The target was a sporulation protein from the Pseudomonadaceae, possibly a single domain of a larger chain. Its binding site lay mostly across a set of strands and their adjoining loops, where aromatic and aliphatic side chains were flanked by charged ones.

Target sequence: MRWLFLLLLMLNAFFYIQHQHRLPLAPVEVQSPESRVGESIRLLSESQAGGDGQREETCLFLGGIDSEAALLDLRQRLLSLDIDSNVLGLDSVSGEDFWVYLPPLGSRPASLQQLRELQARNVDGYIIAEGDLANGISLGIFPRKADVDRLLARLQELGYEPGVRTLPRLHRKFWLRISPESRRLVSPEVLAIVLAAVPGVQSEQMPCKGIATESGFE

The starting design was a 65-residue minibinder made of two helices joined by a loop.

Starting sequence: EKILKKIKKKKLKKKIKRYEKQMEILSDDYNSTNDPYTKRIIEILMKSNQEYFKELIKEALKELK

Folding the sequences together gives this model.
Amino acid sequence: MRWLFLLLLMLNAFFYIQHQHRLPLAPVEVQSPESRVGESIRLLSESQAGGDGQREETCLFLGGIDSEAALLDLRQRLLSLDIDSNVLGLDSVSGEDFWVYLPPLGSRPASLQQLRELQARNVDGYIIAEGDLANGISLGIFPRKADVDRLLARLQELGYEPGVRTLPRLHRKFWLRISPESRRLVSPEVLAIVLAAVPGVQSEQMPCKGIATESGFE
Amino acid sequence: EKILKKIKKKKLKKKIKRYEKQMEILSDDYNSTNDPYTKRIIEILMKSNQEYFKELIKEALKELK
């Protein structure tokens, strides 16, 4: 009994610590996942059509690093060389997980009854506490589509109508877009020094206007 | 009655292990994403899973008396 009580206390402490680190989040302005995927099919690096007298001017991007502070330090170094740049945060998809759930029934007691029925059939789940699916049943998060497909098939065979939501993993990387006016100041020697000075810094040439800004894209 | 309590204890241990594994996955995912939508869902699932676990333990303590 004391072991279970201690476990509960430890889990409350873990939840409390997570609660303290949570940023105040604006209302869910996060759009549906399909708008992100559909609009941000990929970076415009593959649309490098011509090179020279092109209308879509190509810009040099430096960075691709996780630390904004290190990027800002890099920006200051470039400014000391009269190299002007803009800071951009770019999100890229690095993977995804799948959330399997049952939509809420008309009342919390009805959903609790459904949960008991699932448990009697050895299907583990828990009530969703809040959000747009409040009082539905979460069946868990699964990293593999094959495991999801097997669970969905079993639930459908048992007469349930499960839903799935894709949870993309996004990694924000910070970049400097070198201004076109300063581009010629970035000689091969300057570039080599910059890339050696900051661990993990990359260089990319991409269309100056083809990259979506912070919230979606490109 | 003795056998039934043993079975219920085994089932409880299995549910606790599943809970711990799910919380570990959620915690790793929370730290591996910058997407606000995904972070929000993970927070909801952590809260929901923890509320279920508290009720599970409360019920188990009641039956052990």

All structures and outcomes here were computed, not measured, with each effect judged at the predicted interface. Every mutant was built on the best design so far, the incumbent, and compared with it.

## Mutant L45K/K47P

L45K/K47P was expected to be a far weaker binder than the starting design, and had no reliable pose. In the binder's second helix, Leu45 had packed against target Trp99 and Ile141, while Lys47 formed a salt bridge with target Glu130. Placing a charge on a hydrophobic patch and a proline within a helix could each have been responsible.

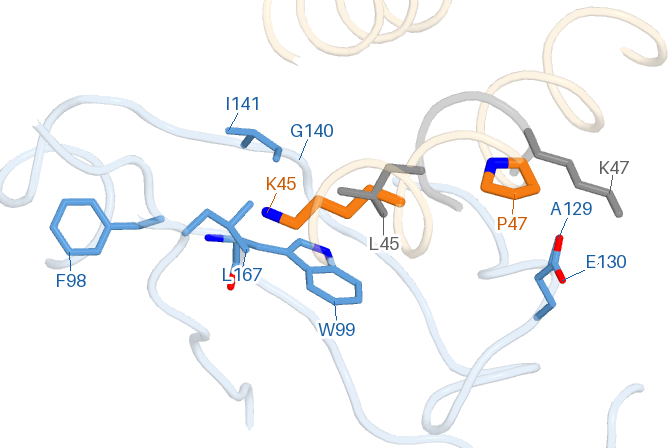
L45K/K47P laid onto the earlier pose near target Trp99, Glu130 and Ile141, with old side chains gray, new ones orange and target residues blue. Dashes in these pictures mark polar contacts in a single prediction; the discussion ignores those that don't recur across predictions.

## Mutant S48N

S48N was also expected to bind much more weakly, and could not be placed with confidence. Ser48, in the binder's second helix, had rested against target Tyr126 and hydrogen-bonded to the backbone of Ala129. The larger amide probably did not fit a space suited to a small hydroxyl.

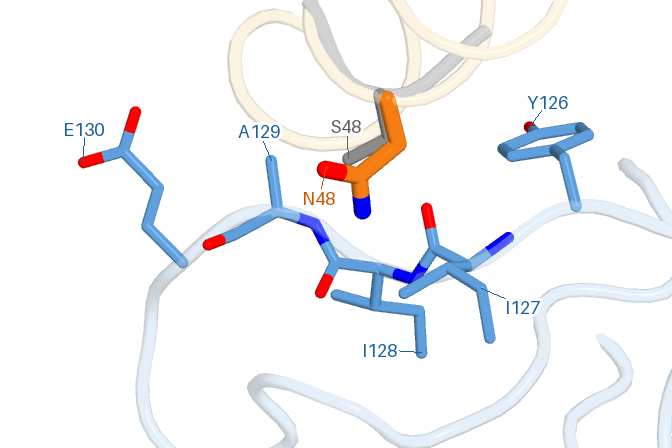
S48N laid onto the earlier pose near target Tyr126 and Ala129.

## Mutant Y30W

Y30W left predicted binding essentially unchanged. Tyr30, in the binder's first helix, had only grazed target Arg22. In a shifted pose, tryptophan packed against target Leu23 and binder Ser32 met target Arg169, but these contacts brought no net benefit and the mutation was not kept.

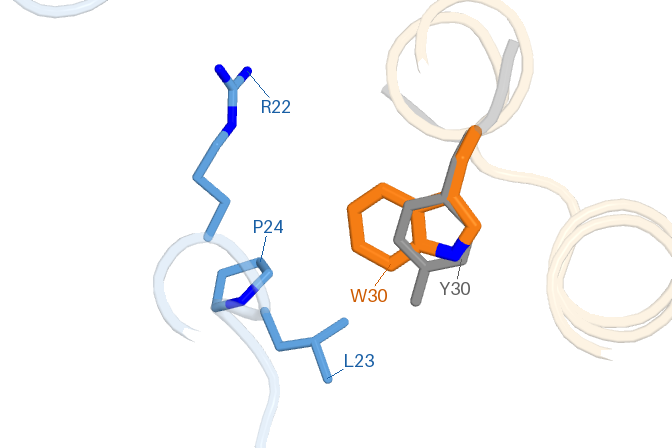
Y30W near target Arg22 and Leu23, with the old binder laid onto the new pose.

## Mutant D29F

D29F was expected to be a far stronger binder, and became the incumbent. Asp29, in the binder's first helix, had sat close to the like charge of target Asp97. Phenylalanine instead packed against target Asp97, Ile141, Leu167, Pro168 and Arg169, so the gain probably combined relief of repulsion with burial of a nonpolar ring. As the pose adjusted, binder Asp28 formed a salt bridge and Ser32 a hydrogen bond with target Arg169, while binder Asn34 packed against target His171.

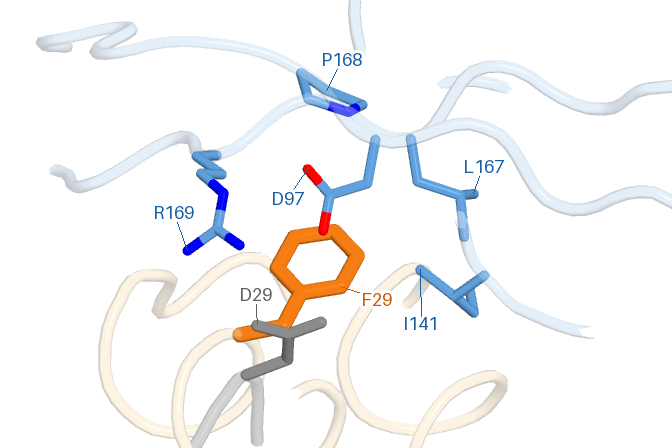
D29F among target Asp97, Ile141, Leu167, Pro168 and Arg169.

## Mutant Q22I

With Q22I, the prediction was a far weaker binder that lacked a dependable pose. Gln22, in the binder's first helix, had hydrogen-bonded to the backbone of target Ile141. An isoleucine side chain cannot form hydrogen bonds, which suggested that this position needed a polar group.

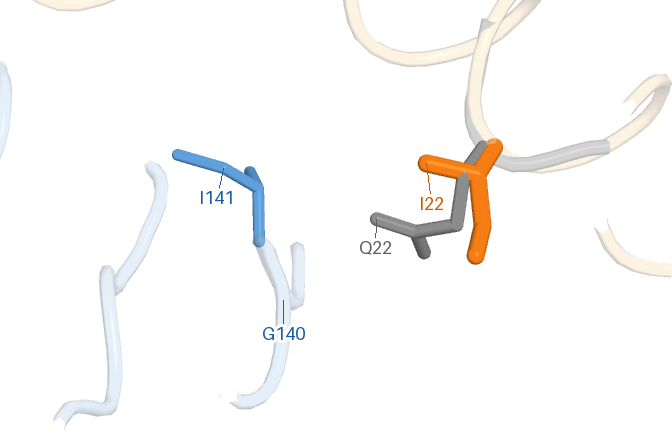
Q22I laid onto the earlier pose near target Gly140 and Ile141.

## Mutant Q50A

Q50A was expected to bind about as well as the incumbent, and was not retained. The pose moved, but neither glutamine nor alanine at this position in the second helix made a lasting contact with the target. The amide appeared dispensable.

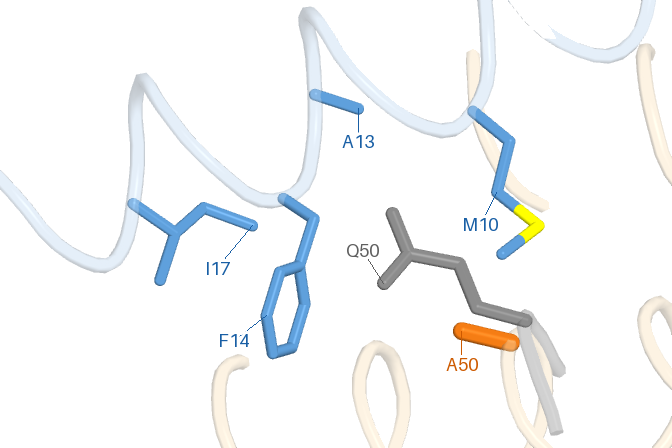
Q50A with target Met10, Ala13, Phe14 and Ile17.

## Mutant D28N

D28N was expected to be a much weaker binder. Asp28, in the binder's first helix, had paired with target Arg169, whereas neutral asparagine found no steady partner. In the altered pose, binder Phe29 lost its packing against target Pro168 and Arg169, and binder Gln22 lost its hydrogen bond. Since the two side chains are nearly the same size, the negative charge was probably what held this region in place.

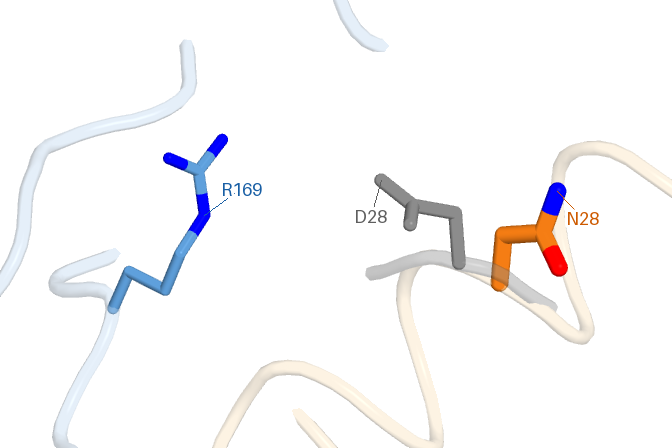
D28N beside target Arg169.

## Mutant I44N

Predicted binding fell sharply with I44N. Ile44, in the binder's second helix, had packed against target Glu130, which asparagine scarcely reached. The pose shifted, and binder Ser48 gained a hydrogen bond to the backbone of target Ile127, while binder Lys47 lost contact with target Ala129. Even a charged residue offers methylene groups for packing, and isoleucine presumably covered them better.

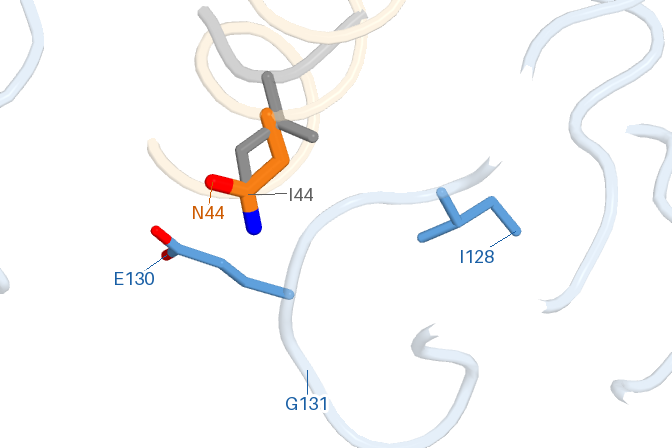
I44N near target Ile128, Glu130 and Gly131.

## Mutant I41W/L45Y

I41W/L45Y was expected to be a far weaker binder, with no trustworthy pose. From adjacent turns of the binder's second helix, Ile41 and Leu45 had both packed against target Trp99, and had reached Leu167 and Ile141, respectively. The aromatic replacements may have overfilled this surface, although their effects could not be separated.

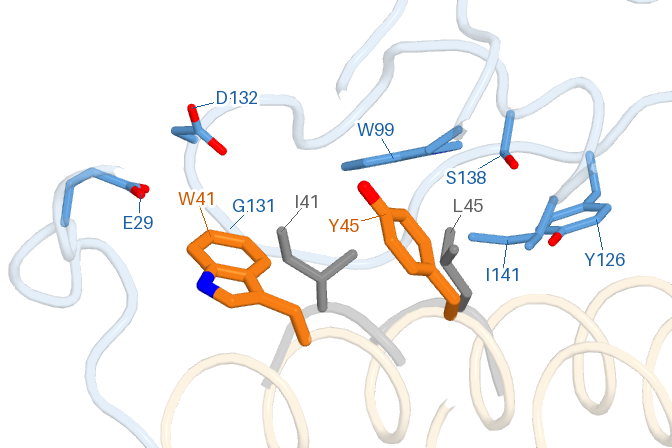
I41W/L45Y laid onto the earlier pose near target Trp99, Tyr126 and Ile141.

## Mutant R18F/F29Y

R18F/F29Y, both in the first helix, was expected to give a weaker binder. Phe18 packed against target Asp124, Gly125 and Tyr126, but could not reproduce the arginine's salt bridge with Asp124. Tyr29 stayed against target Asp97, Ile141 and Arg169 while losing Leu167 and Pro168. The shifted binder also lost the Gln22 hydrogen bond and the polar links from Asp28 and Ser32 to target Arg169. Either the missing charge or the added hydroxyl could have caused the decline.

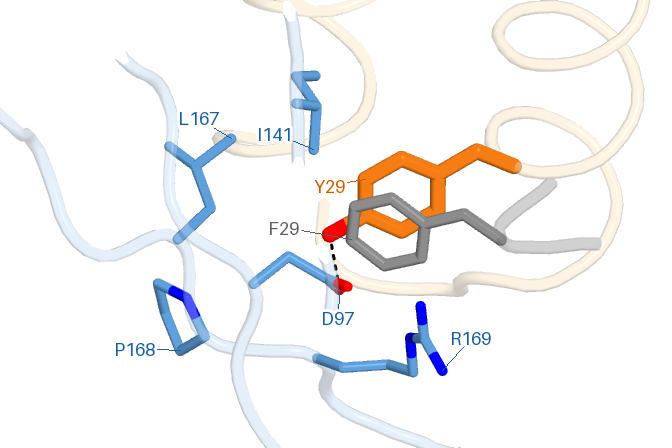
F29Y among target Asp97, Ile141, Leu167, Pro168 and Arg169.

## Mutant R18K/N34P

For R18K/N34P, the expectation was a much weaker binder, and no convincing pose emerged. Asn34, in the binder's loop, had made a backbone-to-backbone hydrogen bond with target Leu170, packed against His171 and Arg172, and hydrogen-bonded to the Arg172 backbone. Proline lacks a backbone NH and may have disrupted this arrangement. Lysine kept the charge of binder Arg18 but not its geometry against target Asp124, so it may have contributed too.

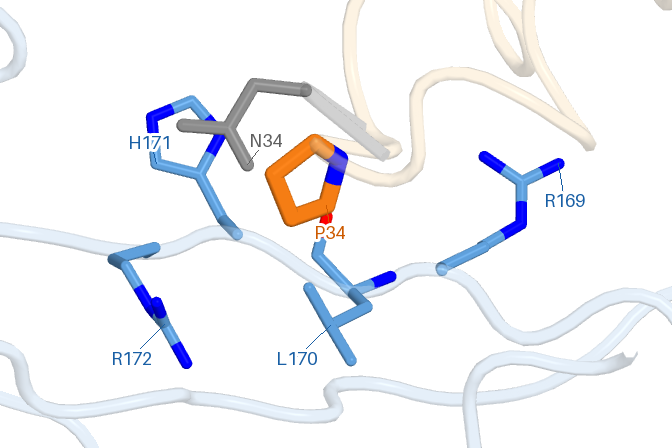
N34P laid onto the earlier pose near target Leu170, His171 and Arg172.

## Mutant Q22E

Q22E was expected to be a stronger binder, and joined D29F in the incumbent. Glutamate gave up the hydrogen bond to the backbone of target Ile141, instead packing against and hydrogen-bonding to target Tyr126. In the binder's loop, Thr33 gained a hydrogen bond to the backbone of target Pro168, and Asp35 packed against the same proline. Taken with Q22I, this implied that position 22 needed a hydrogen-bonding side chain but could change partners.

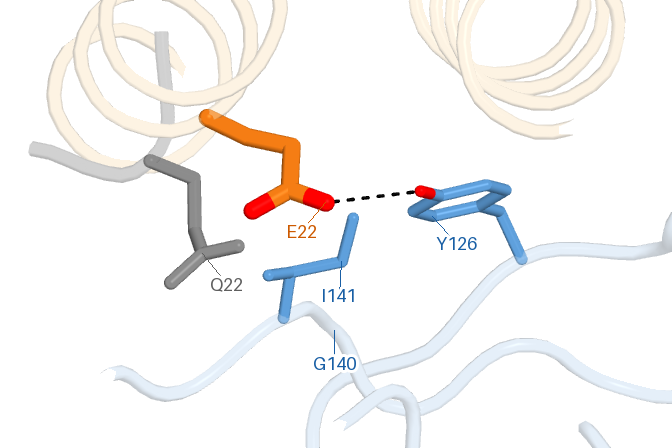
Q22E near target Tyr126, Gly140 and Ile141.

## Mutant S32G

S32G lowered the predicted binding strength. Ser32, at the end of the binder's first helix, had hydrogen-bonded to target Arg169 and, through its backbone, to Leu170. Glycine only brushed target Arg169 and His171. Binder Thr38 gained a hydrogen bond to the backbone of target Pro168 as the pose moved, but binder Phe29 and Asp35 lost packing. Removing the hydroxyl and loosening the backbone probably both mattered.

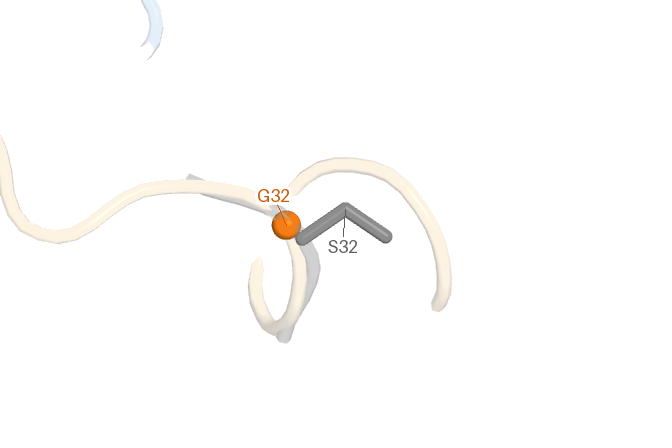
S32G, with the old binder laid onto the new pose and no target residue close enough to be drawn.

## Mutant N49W

N49W was expected to be a far weaker binder. Like the asparagine it replaced in the second helix, tryptophan packed against target Tyr126. However, the pose changed, parting binder Glu22 from that tyrosine and binder Asp35 from target Pro168. The bulky indole apparently kept its own contact at the expense of others.

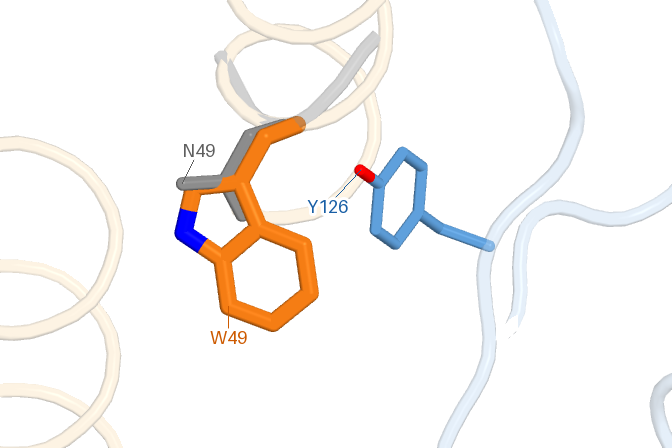
N49W beside target Tyr126, with the old binder laid onto the new pose.

## Mutant E51P

A much weaker binder was also expected from E51P. Binder Glu51 had made only glancing contact with target Ala129, and proline made no steady contact. So small a loss hardly explained the result, and distortion of the second helix was a likelier cause. New packing in the shifted pose, of binder Met46 on target Phe14 and binder Phe53 on target Leu11, did not compensate.

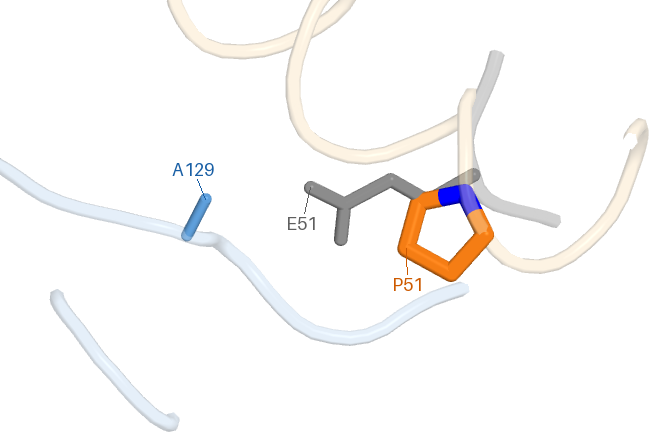
E51P near target Ala129.

## Mutant K15Q/K58E

K15Q/K58E was expected to be a stronger binder, and both mutations entered the incumbent. Neither lysine had touched the target consistently. Gln15, in the first helix, just reached target Gln119, while Glu58, in the second, remained without a partner. The gains appeared elsewhere as the pose shifted: binder Ser48 packed against target Ala129, binder Tyr52 met target Leu115, and binder Glu55 formed a salt bridge with target Arg108. Reducing the binder's positive charge may have eased this approach, but neither mutation could be credited alone.

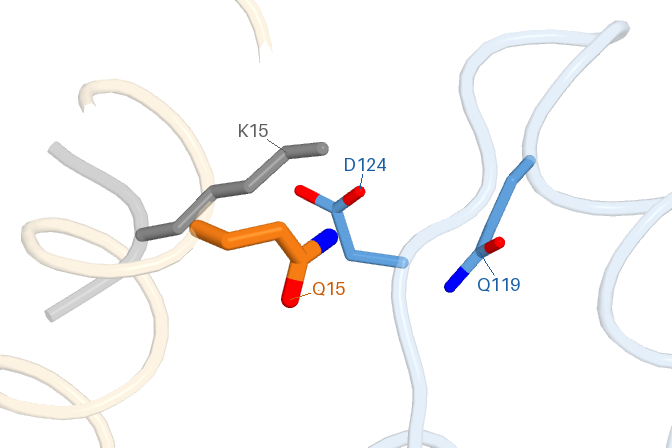
K15Q near target Gln119 and Asp124.

## Mutant L64E

L64E made no appreciable difference to predicted binding, and was set aside. Leu64, near the binder's C-terminus, had lightly touched target Met1 and Leu4. Glutamate lost these contacts while binder Leu61 gained packing against target Phe5, suggesting a tolerant edge of the interface.

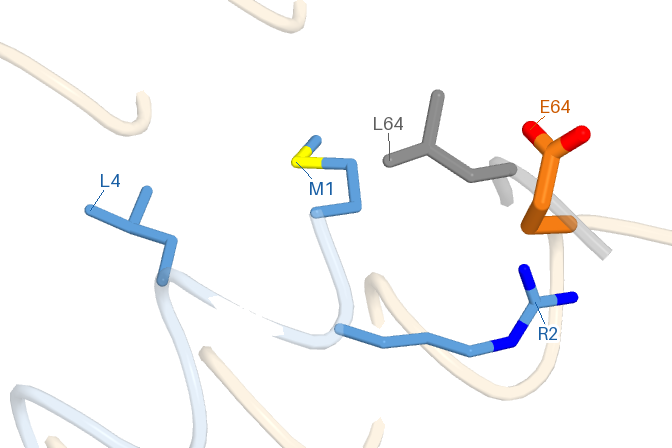
L64E near target Met1, Arg2 and Leu4.

## Mutant Y37E/K39R

Y37E/K39R was expected to be neither a stronger nor a weaker binder, so the incumbent stood. Early in the binder's second helix, Tyr37 had skimmed target Arg165 and Lys39 had no stable partner. Neither replacement engaged the target steadily. Binder Tyr30 gained packing against target His21, while binder Ser32 lost packing against target Arg169.

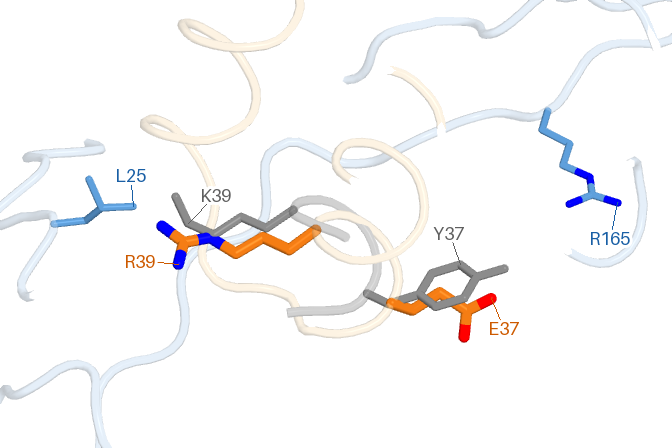
Y37E/K39R near target Leu25 and Arg165.

## The design and its target

The best design carried K15Q/Q22E/D29F/K58E. It had a confidently predicted interface and was expected to be a far stronger binder than the starting design.

Final sequence: EKILKKIKKKKLKKQIKRYEKEMEILSDFYNSTNDPYTKRIIEILMKSNQEYFKELIEEALKELK

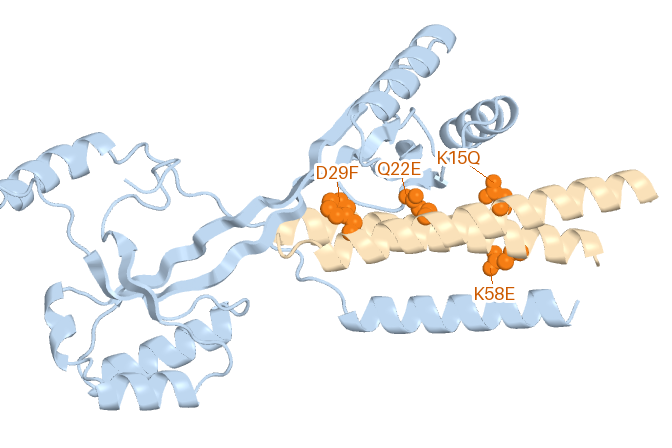
The final complex, with the target pale blue, the binder pale orange and side chains that differ from the start shown as orange spheres.

The predictions favored phenylalanine over aspartate at binder position 29, beside target Asp97, Ile141 and Leu167. Next to it, target Arg169 was best served by a negative charge at binder position 28 and a serine at 32. Target Tyr126 suited a hydrogen-bonding glutamate at binder position 22 and compact polar residues at 48 and 49, while target Glu130 preferred isoleucine to asparagine against it at binder position 44.

Evidence from paired mutations, and therefore less certain, supported keeping the binder's aliphatic Ile41 and Leu45 on target Trp99, its Arg18 beside target Asp124, and its Asn34 along target Leu170 to Arg172. It also supported replacing the binder's lysines at 15 and 58. Binder positions 30, 37, 39, 50 and 64 tolerated the changes tried. The predictions argued against prolines in the second helix, extra bulk against target Tyr126, and loss of the polar groups at binder positions 22 and 32 or the charge at 28.